The target is rubredoxin from Corynebacterium, with the sequence: MYLKAKFTQSRRDFHGLFVCNYCGCEVQRMGYDDNNFHHNVIPEMECPDCGKAGGGPITNPTIPEHLVI

The starting binder is a nanobody (VHH): QVQLQESGGGLVQAGGSLRLSCTTSGRTDNIYEISWFRQAPGEEREFVGAILWRGGTTYYADSVKGRFTISRDNAKNTFYLQMNSLKTEDTAVYYCAALERLPGSSYYPLKAYWGQGTQVTVSS

Backbone model:
Amino acid sequence: MYLKAKFTQSRRDFHGLFVCNYCGCEVQRMGYDDNNFHHNVIPEMECPDCGKAGGGPITNPTIPEHLVI
Amino acid sequence: QVQLQESGGGLVQAGGSLRLSCTTSGRTDNIYEISWFRQAPGEEREFVGAILWRGGTTYYADSVKGRFTISRDNAKNTFYLQMNSLKTEDTAVYYCAALERLPGSSYYPLKAYWGQGTQVTVSS
């Protein structure tokens, strides 16, 4: 999966659109706007339809890592 | 559908440790992740951490990073929240939640199922 868009965000919690790079399956779910979620969690998200992970662009948080909110 | 039962809450002194359990039962074949949330009186429900059902990757809120650890025991169908270096600010009702994918949808919101909660109180 990769993050295609964010709909809303409160502090680091966000509601996003995640897309499978291989089959195009789209999933709406909450995420966390930090380096670990963008760089480690999203690439390991398995597509619920095809079961494949990764393969999409890597995104970065919009809130600086050192900022505690 | 999936059912969740939290346990292990109680009273603990600041700096102490506590382990919460979340036992899963019922239908689990569509569970995408297990998460922990907490809510103090008069506050909004706050994300604590989560574990992906497949692959087991974890992530945590800033407020608990380095202090809390999520793990699971597949033999017991149980997920744990190990809470170390507890602070009075960690006082809340802790909920586990299961994030479920609806079958057959190529574009869908994931549905959350909630446990009943377990009280954690950290005294100074």
């Amino acid at each position: 999966m990769y993050l295609k868009a964010k709909f809303t965000q409160s502090r680091r919690d966000f509601h996003g659109l995640f897309v499978c790079n291989y089959c195009g399956c789209e999933v709406q779910r909450m995420g966390y706007d930090d380096n670990n979620f963008h760089h480690n969690v999203i690439p390991e998200m398995e597509c619920p339809d095809c079961g494949k992970a990764g393969g999409g662009p890597i995104t970065n948080p919009t809130i600086p890592e050192h900022l505690v909110i | 559908q999936v059912q969740l039962q939290e346990s292990g809450g109680g009273l603990v002194q600041a700096g102490g440790s506590l382990r919460l359990s979340c036992t899963t039962s019922g239908r689990t074949d569509n569970i995408y992740e297990i998460s922990w949330f907490r809510q103090a009186p008069g506050e909004e429900r706050e994300f604590v951490g989560a574990i992906l059902w497949r692959g087991g990757t974890t992530y945590y809120a800033d407020s608990v990073k380095g202090r809390f650890t999520i793990s699971r025991d597949n033999a017991k169908n149980t997920f744990y929240l190990q809470m170390n270096s507890l602070k009075t600010e960690d006082t809340a009702v802790y909920y586990c939640a299961a994030l479920e994918r609806l079958p057959g949808s190529s574009y869908y919101p994931l549905k959350a199922y909630w446990g009943q909660g377990t009280q954690v109180t950290v005294s100074s």

All structures and binding effects described here are computed estimates that experiments would have to confirm.

## Variant 1: position 109

Swapping P to L at position 109, in the binder's CDR3, is predicted to be beneficial. The proline has no lasting contact with the target, whereas the leucine rests against target Q28. Binder L52, in CDR2, also gains contact with target V41 and E44. Leucine offers a longer nonpolar side chain and a less constrained backbone, either of which may help the loop settle. This variant becomes the parent sequence.

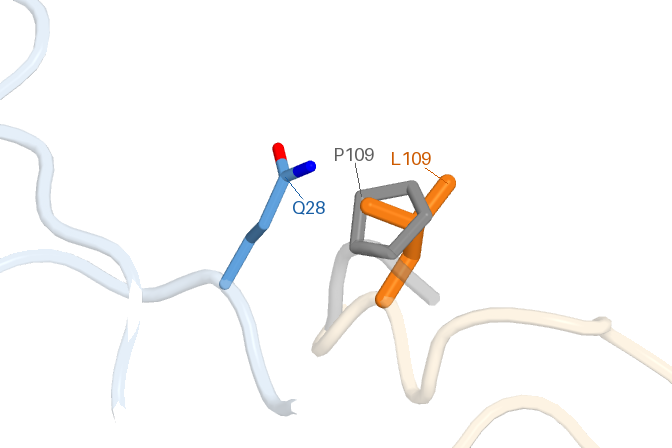
The swap of P to L at position 109 is shown beside target Q28, with the old side chain gray, the new one orange and the target blue. These views use one predicted model apiece and draw its polar contacts as dashes; the discussion ignores those that don't recur across predictions.

## Variant 2: position 108

With Y to I at position 108 in CDR3, the variant scores far below the parent sequence. Binder Y108 lies against target C25, V27 and P48 and forms backbone hydrogen bonds with E26 and Q28. The variant has no reliably modelled placement, so its contacts are unknown. A branched aliphatic side chain may be a poor substitute for a broad ring on this surface.

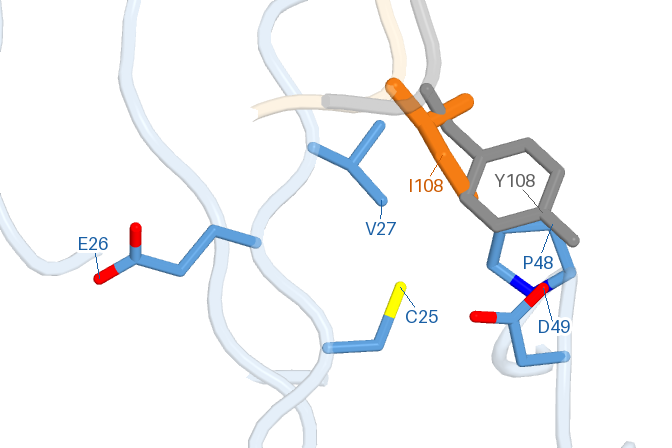
The swap of Y to I at position 108 is shown with target C25, E26, V27, P48 and D49.

## Variant 3: positions 103 and 111

Two CDR3 swaps, P to R at position 103 and K to P at position 111, are together predicted to be strongly beneficial. Neither position holds a steady contact before or after in this comparison, but the residues between them rearrange. Binder Y107 gains packing against target C25 and V27 and takes over from Y108 the backbone hydrogen bond to target Q28. Binder L109 leaves target Q28, and binder L110 leaves target V27.

Because proline restricts the backbone, removing one and adding another plausibly reshapes the loop, although neither swap can be credited alone. Both enter the parent sequence.

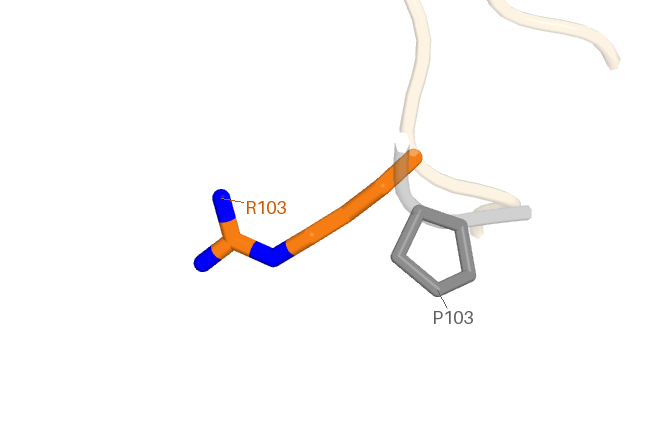
The swap of P to R at position 103 is shown with no target residue near enough to draw.

## Variant 4: position 99

The variant with L to S at position 99 in CDR3 scores above the parent sequence. The leucine only grazes target R29, and the serine has no consistent contact. Elsewhere, binder L110 gains target R29 and M30, binder L109 leaves R29, and binder L52 shifts from target V41 to M45. The benefit therefore seems indirect, perhaps because a smaller side chain gives the loop room. The swap is carried forward.

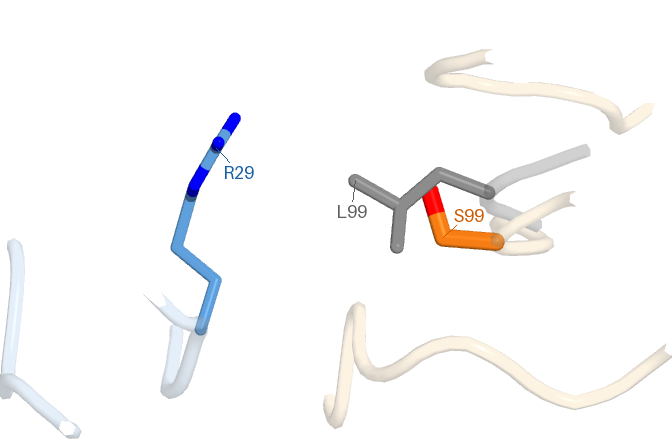
The swap of L to S at position 99 is shown beside target R29.

## Variant 5: position 107

Changing Y to F at position 107 is predicted to be deleterious. Binder Y107 sits against target C25, V27, P48 and D49, pairs its backbone with E26 and Q28, and hydrogen-bonds to D49. Phenylalanine lacks only the hydroxyl, yet retains none of these contacts. New ones elsewhere, including binder D62 with target V68 and I69, do not compensate. The hydroxyl probably helps position the ring through the target's aspartate.

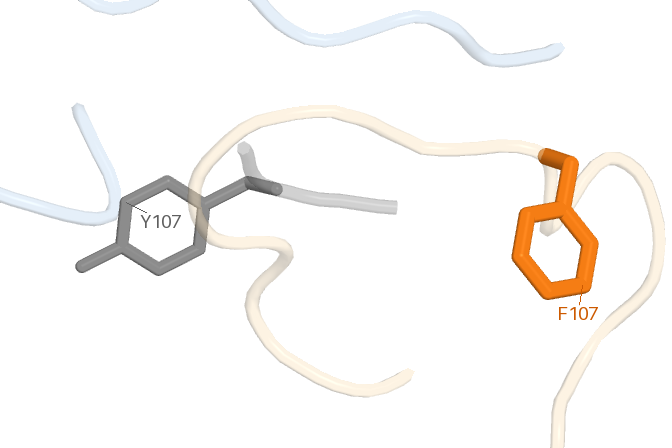
The swap of Y to F at position 107 is shown with the parent overlaid on the new pose and no target residue within drawing range.

## Variant 6: positions 54 and 107

Combining R to H at position 54 with Y to F at position 107 gives a variant that scores far below the parent sequence. In CDR2, binder R54 forms a salt bridge with target E46. Histidine, shorter and mostly uncharged, still touches E46 but loses the bridge. Binder F107 trades the tyrosine's contacts for target H15. Since the phenylalanine alone costs less, the missing charge pair likely adds to the penalty.

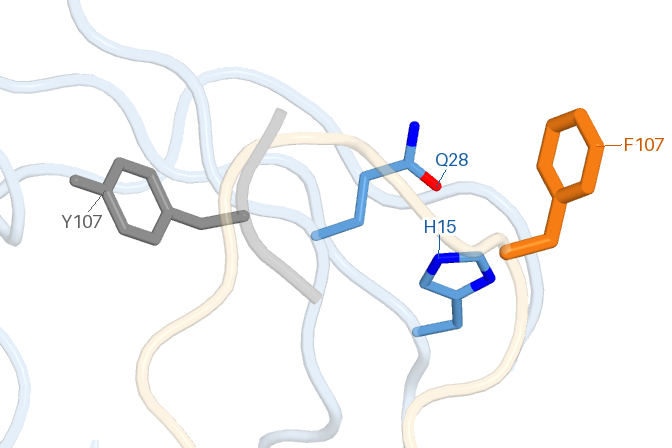
The swap of Y to F at position 107 is shown near target H15 and Q28, with the parent overlaid on the new pose.

## Variant 7: positions 57 and 107

The pairing of T to K at position 57 with Y to F at position 107 is predicted to be strongly deleterious. In CDR2, the lysine keeps the threonine's contacts with target V41 and E44 and adds N40. Binder F107 retains only the backbone hydrogen bond to target Q28. These contacts do not explain why the pair fares worse than the phenylalanine alone, but they show that an added contact need not rescue a variant.

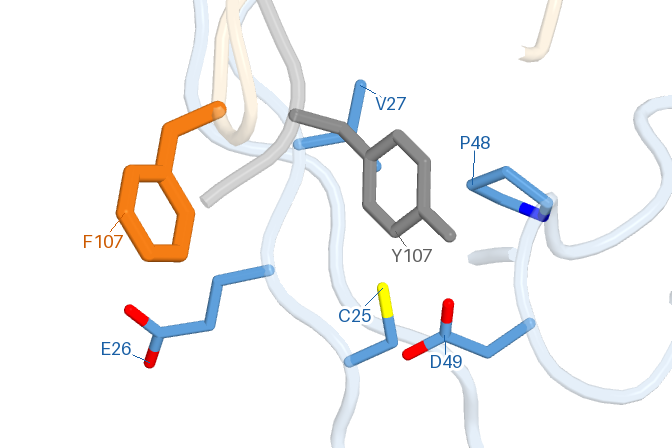
The swap of Y to F at position 107 is shown with target C25, E26, V27, P48 and D49.

## Variant 8: positions 54 and 109

With R to Y at position 54 and L to S at position 109, the binder scores far below the parent sequence. The tyrosine stays against target E46 but cannot form a salt bridge. In the parent sequence, L109 covers target V27 and shares a backbone hydrogen bond with Q28, whereas the serine merely brushes target M30. Binder Y107 also loses target C25. Charge pairing and nonpolar packing are lost together, so their costs cannot be separated.

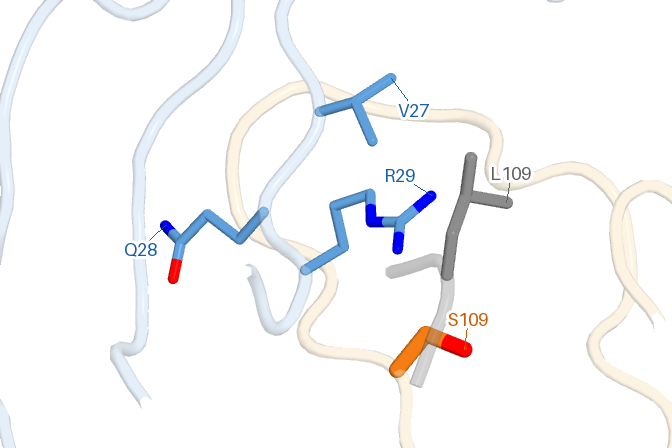
The swap of L to S at position 109 is shown beside target V27, Q28 and R29.

## Variant 9: position 109

On its own, L to A at position 109 is predicted to be deleterious. Like serine, alanine gives up target V27 and Q28 and only skims M30. Binder Y107 moves from target C25 and E26 toward H15 and Q28. Alanine's backbone can make the same hydrogen bonds as leucine's, which suggests that the larger side chain is what holds this stretch in register with the target strand.

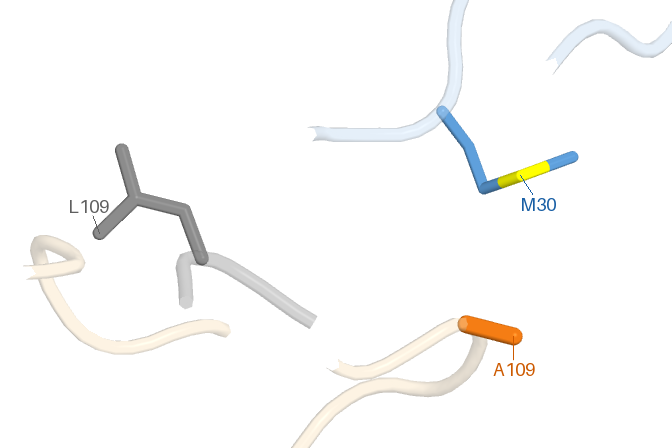
The swap of L to A at position 109 is shown near target M30, with the parent overlaid on the new pose.

## Variant 10: position 59

A variant carrying Y to T at position 59, in CDR2, scores far below the parent sequence. The tyrosine hydrogen-bonds to target R29 and nestles against target Y32, F37 and V41. Threonine keeps only the contact with target Y32. It too has a hydroxyl, but appears too short to reach the arginine or cover this largely nonpolar patch.

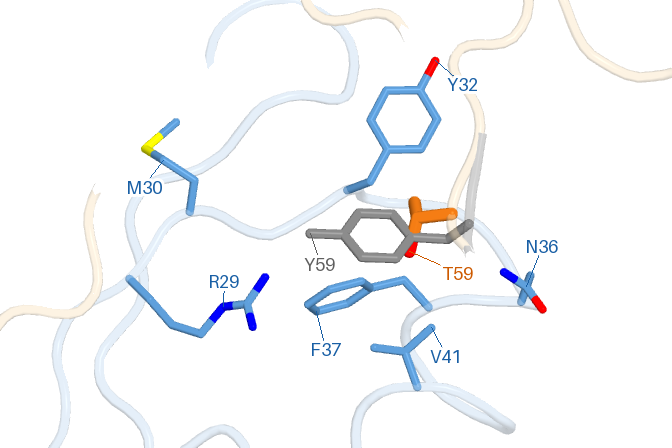
The swap of Y to T at position 59 is shown among target residues including R29, Y32, F37 and V41.

## Variant 11: positions 54 and 110

Swapping R to W at position 54 along with L to V at position 110 is predicted to be strongly deleterious. In the parent sequence, R54 pairs with target E46, and L110 leans on target R29 and M30. The variant's pose is too uncertain to interpret. Tryptophan removes a positive charge and valine shortens the side chain's reach, so either could contribute.

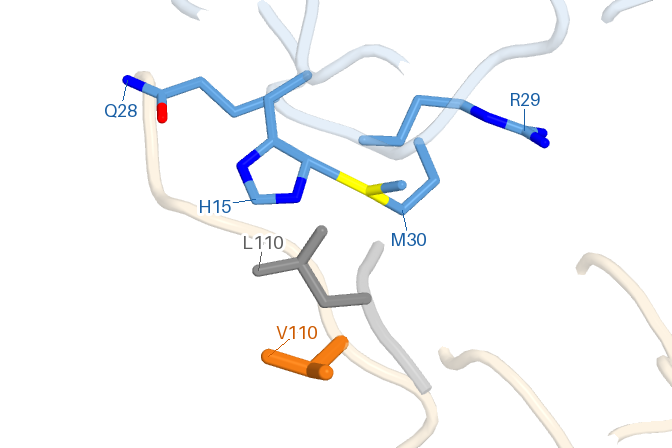
The swap of L to V at position 110 is shown with target H15, Q28, R29 and M30.

## Variant 12: position 32

After Y to L at position 32, in CDR1, the binder scores far below the parent sequence. Binder Y32 lies against target E46 and hydrogen-bonds to its backbone. Leucine, whose side chain cannot make that bond, touches target P48 instead. Binder L52, T57 and L110 also lose or change partners, suggesting that the tyrosine helps orient the wider interface.

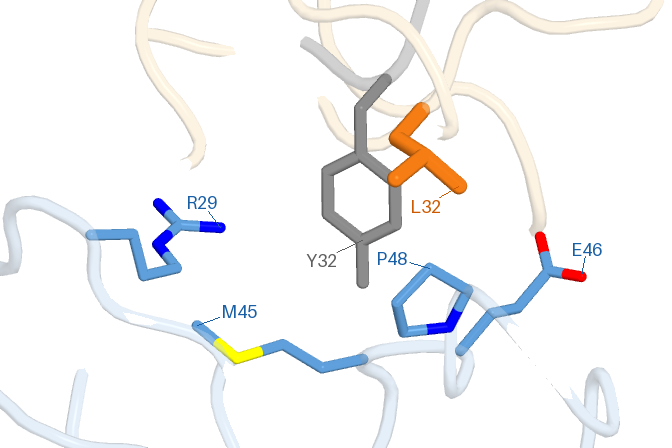
The swap of Y to L at position 32 is shown with target R29, M45, E46 and P48.

## Variant 13: positions 52 and 110

Together, L to F at position 52 and L to G at position 110 are predicted to be deleterious. The phenylalanine keeps target M45 but exchanges E44 for V41. Glycine, lacking a side chain, loses target R29 and M30. Binder S106 now pairs with the backbone of target E26 and Q28, while binder Y107 loses target C25, E26 and V27. CDR3 appears to slip along the strand, though either swap could be responsible.

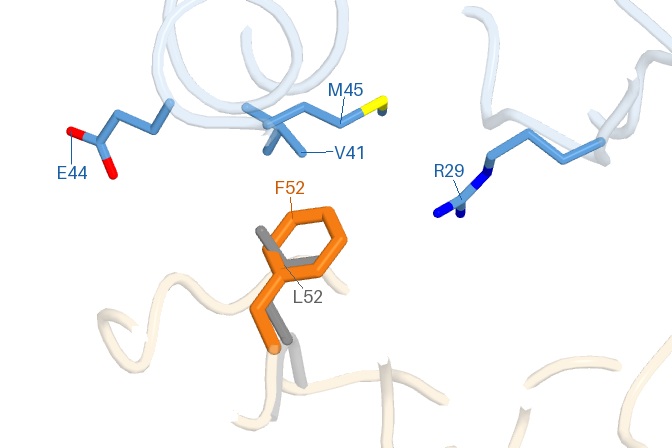
The swap of L to F at position 52 is shown with target R29, V41, E44 and M45.

## Variant 14: position 52

The single swap of L to Y at position 52 scores far below the parent sequence. The leucine contacts target E44 and M45, whereas the tyrosine meets M45 and E46, and binder T57 loses target V41. A bulky ring may fit poorly beside the target helix, but these modest shifts do not fully explain so large a penalty.

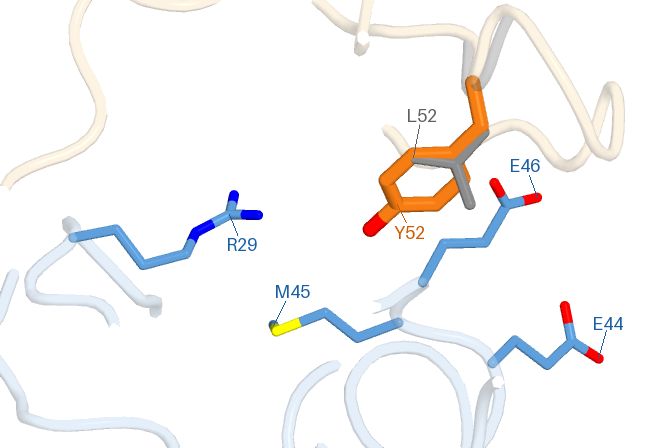
The swap of L to Y at position 52 is shown near target R29, E44, M45 and E46, with the parent overlaid on the new pose.

## Variant 15: positions 33 and 54

Changing E to Q at position 33 and R to Y at position 54 is predicted to be strongly deleterious. Binder E33, in CDR1, forms a salt bridge with target R29, as binder R54 does with target E46. No dependable complex emerges for the variant. Both replacements are uncharged, so lost charge complementarity is a reasonable explanation, with each swap's share unknown.

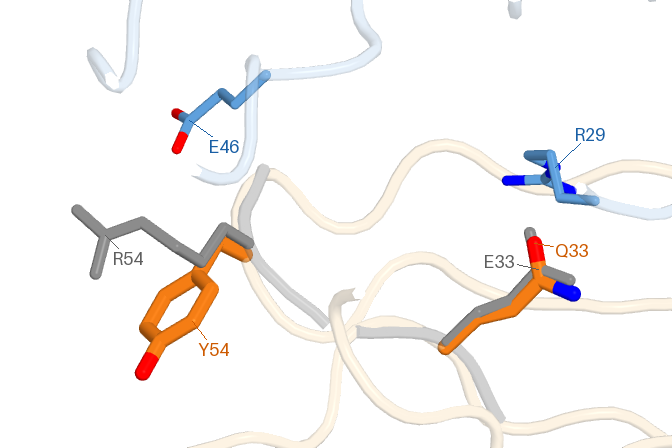
The swaps of E to Q at position 33 and R to Y at position 54 are shown with target R29 and E46, with the variant overlaid on the parent's pose.

## Variant 16: position 59

With Y to V at position 59, the variant scores far below the parent sequence. It cannot be placed on the target with any certainty. Valine lacks both the ring that meets target Y32, F37 and V41 and the hydroxyl available to target R29. Taken with the threonine result, this suggests that a short side chain is insufficient here, whether polar or nonpolar.

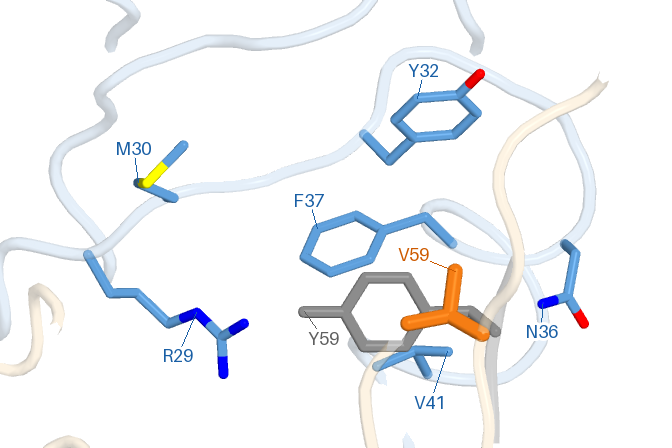
The swap of Y to V at position 59 is shown among target residues including R29, Y32, F37 and V41.

## What the predictions favor

The best design is variant 4, which scores far above the starting binder and has a confidently modelled interface. It carries L to S at position 99, P to R at position 103, P to L at position 109 and K to P at position 111.

Its sequence is: QVQLQESGGGLVQAGGSLRLSCTTSGRTDNIYEISWFRQAPGEEREFVGAILWRGGTTYYADSVKGRFTISRDNAKNTFYLQMNSLKTEDTAVYYCAASERLRGSSYYLLPAYWGQGTQVTVSS

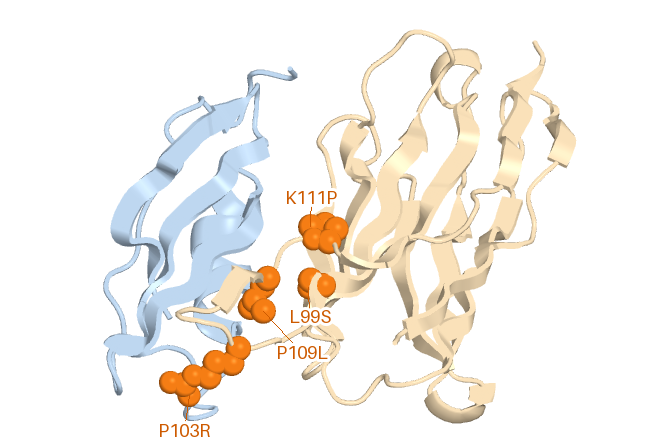
The final complex is shown with the target pale blue, the binder pale orange and the side chains that differ from the start as orange spheres.

The predictions favor a CDR3 that pairs its backbone with the target strand at E26 and Q28. Tyrosine suits binder position 107, where it covers target C25, V27 and P48 and hydrogen-bonds to D49. Leucines at 109 and 110 supply packing against target V27, R29 and M30. Binder S99, R103 and P111 may help shape the loop, and in the final model R103 also forms a salt bridge with target D49.

Outside CDR3, the favored binder keeps tyrosine at 32 for the backbone of target E46, tyrosine at 59 for target R29 and the aromatic patch, and leucine at 52 against target E44 and M45. A negative E33 facing target R29 and a positive R54 facing target E46 also appear preferable, although these are changed only alongside other swaps.

The predictions argue against shrinking binder position 59 or 109, placing an aromatic ring at 52, removing the hydroxyl at 107, or neutralizing those charge pairs.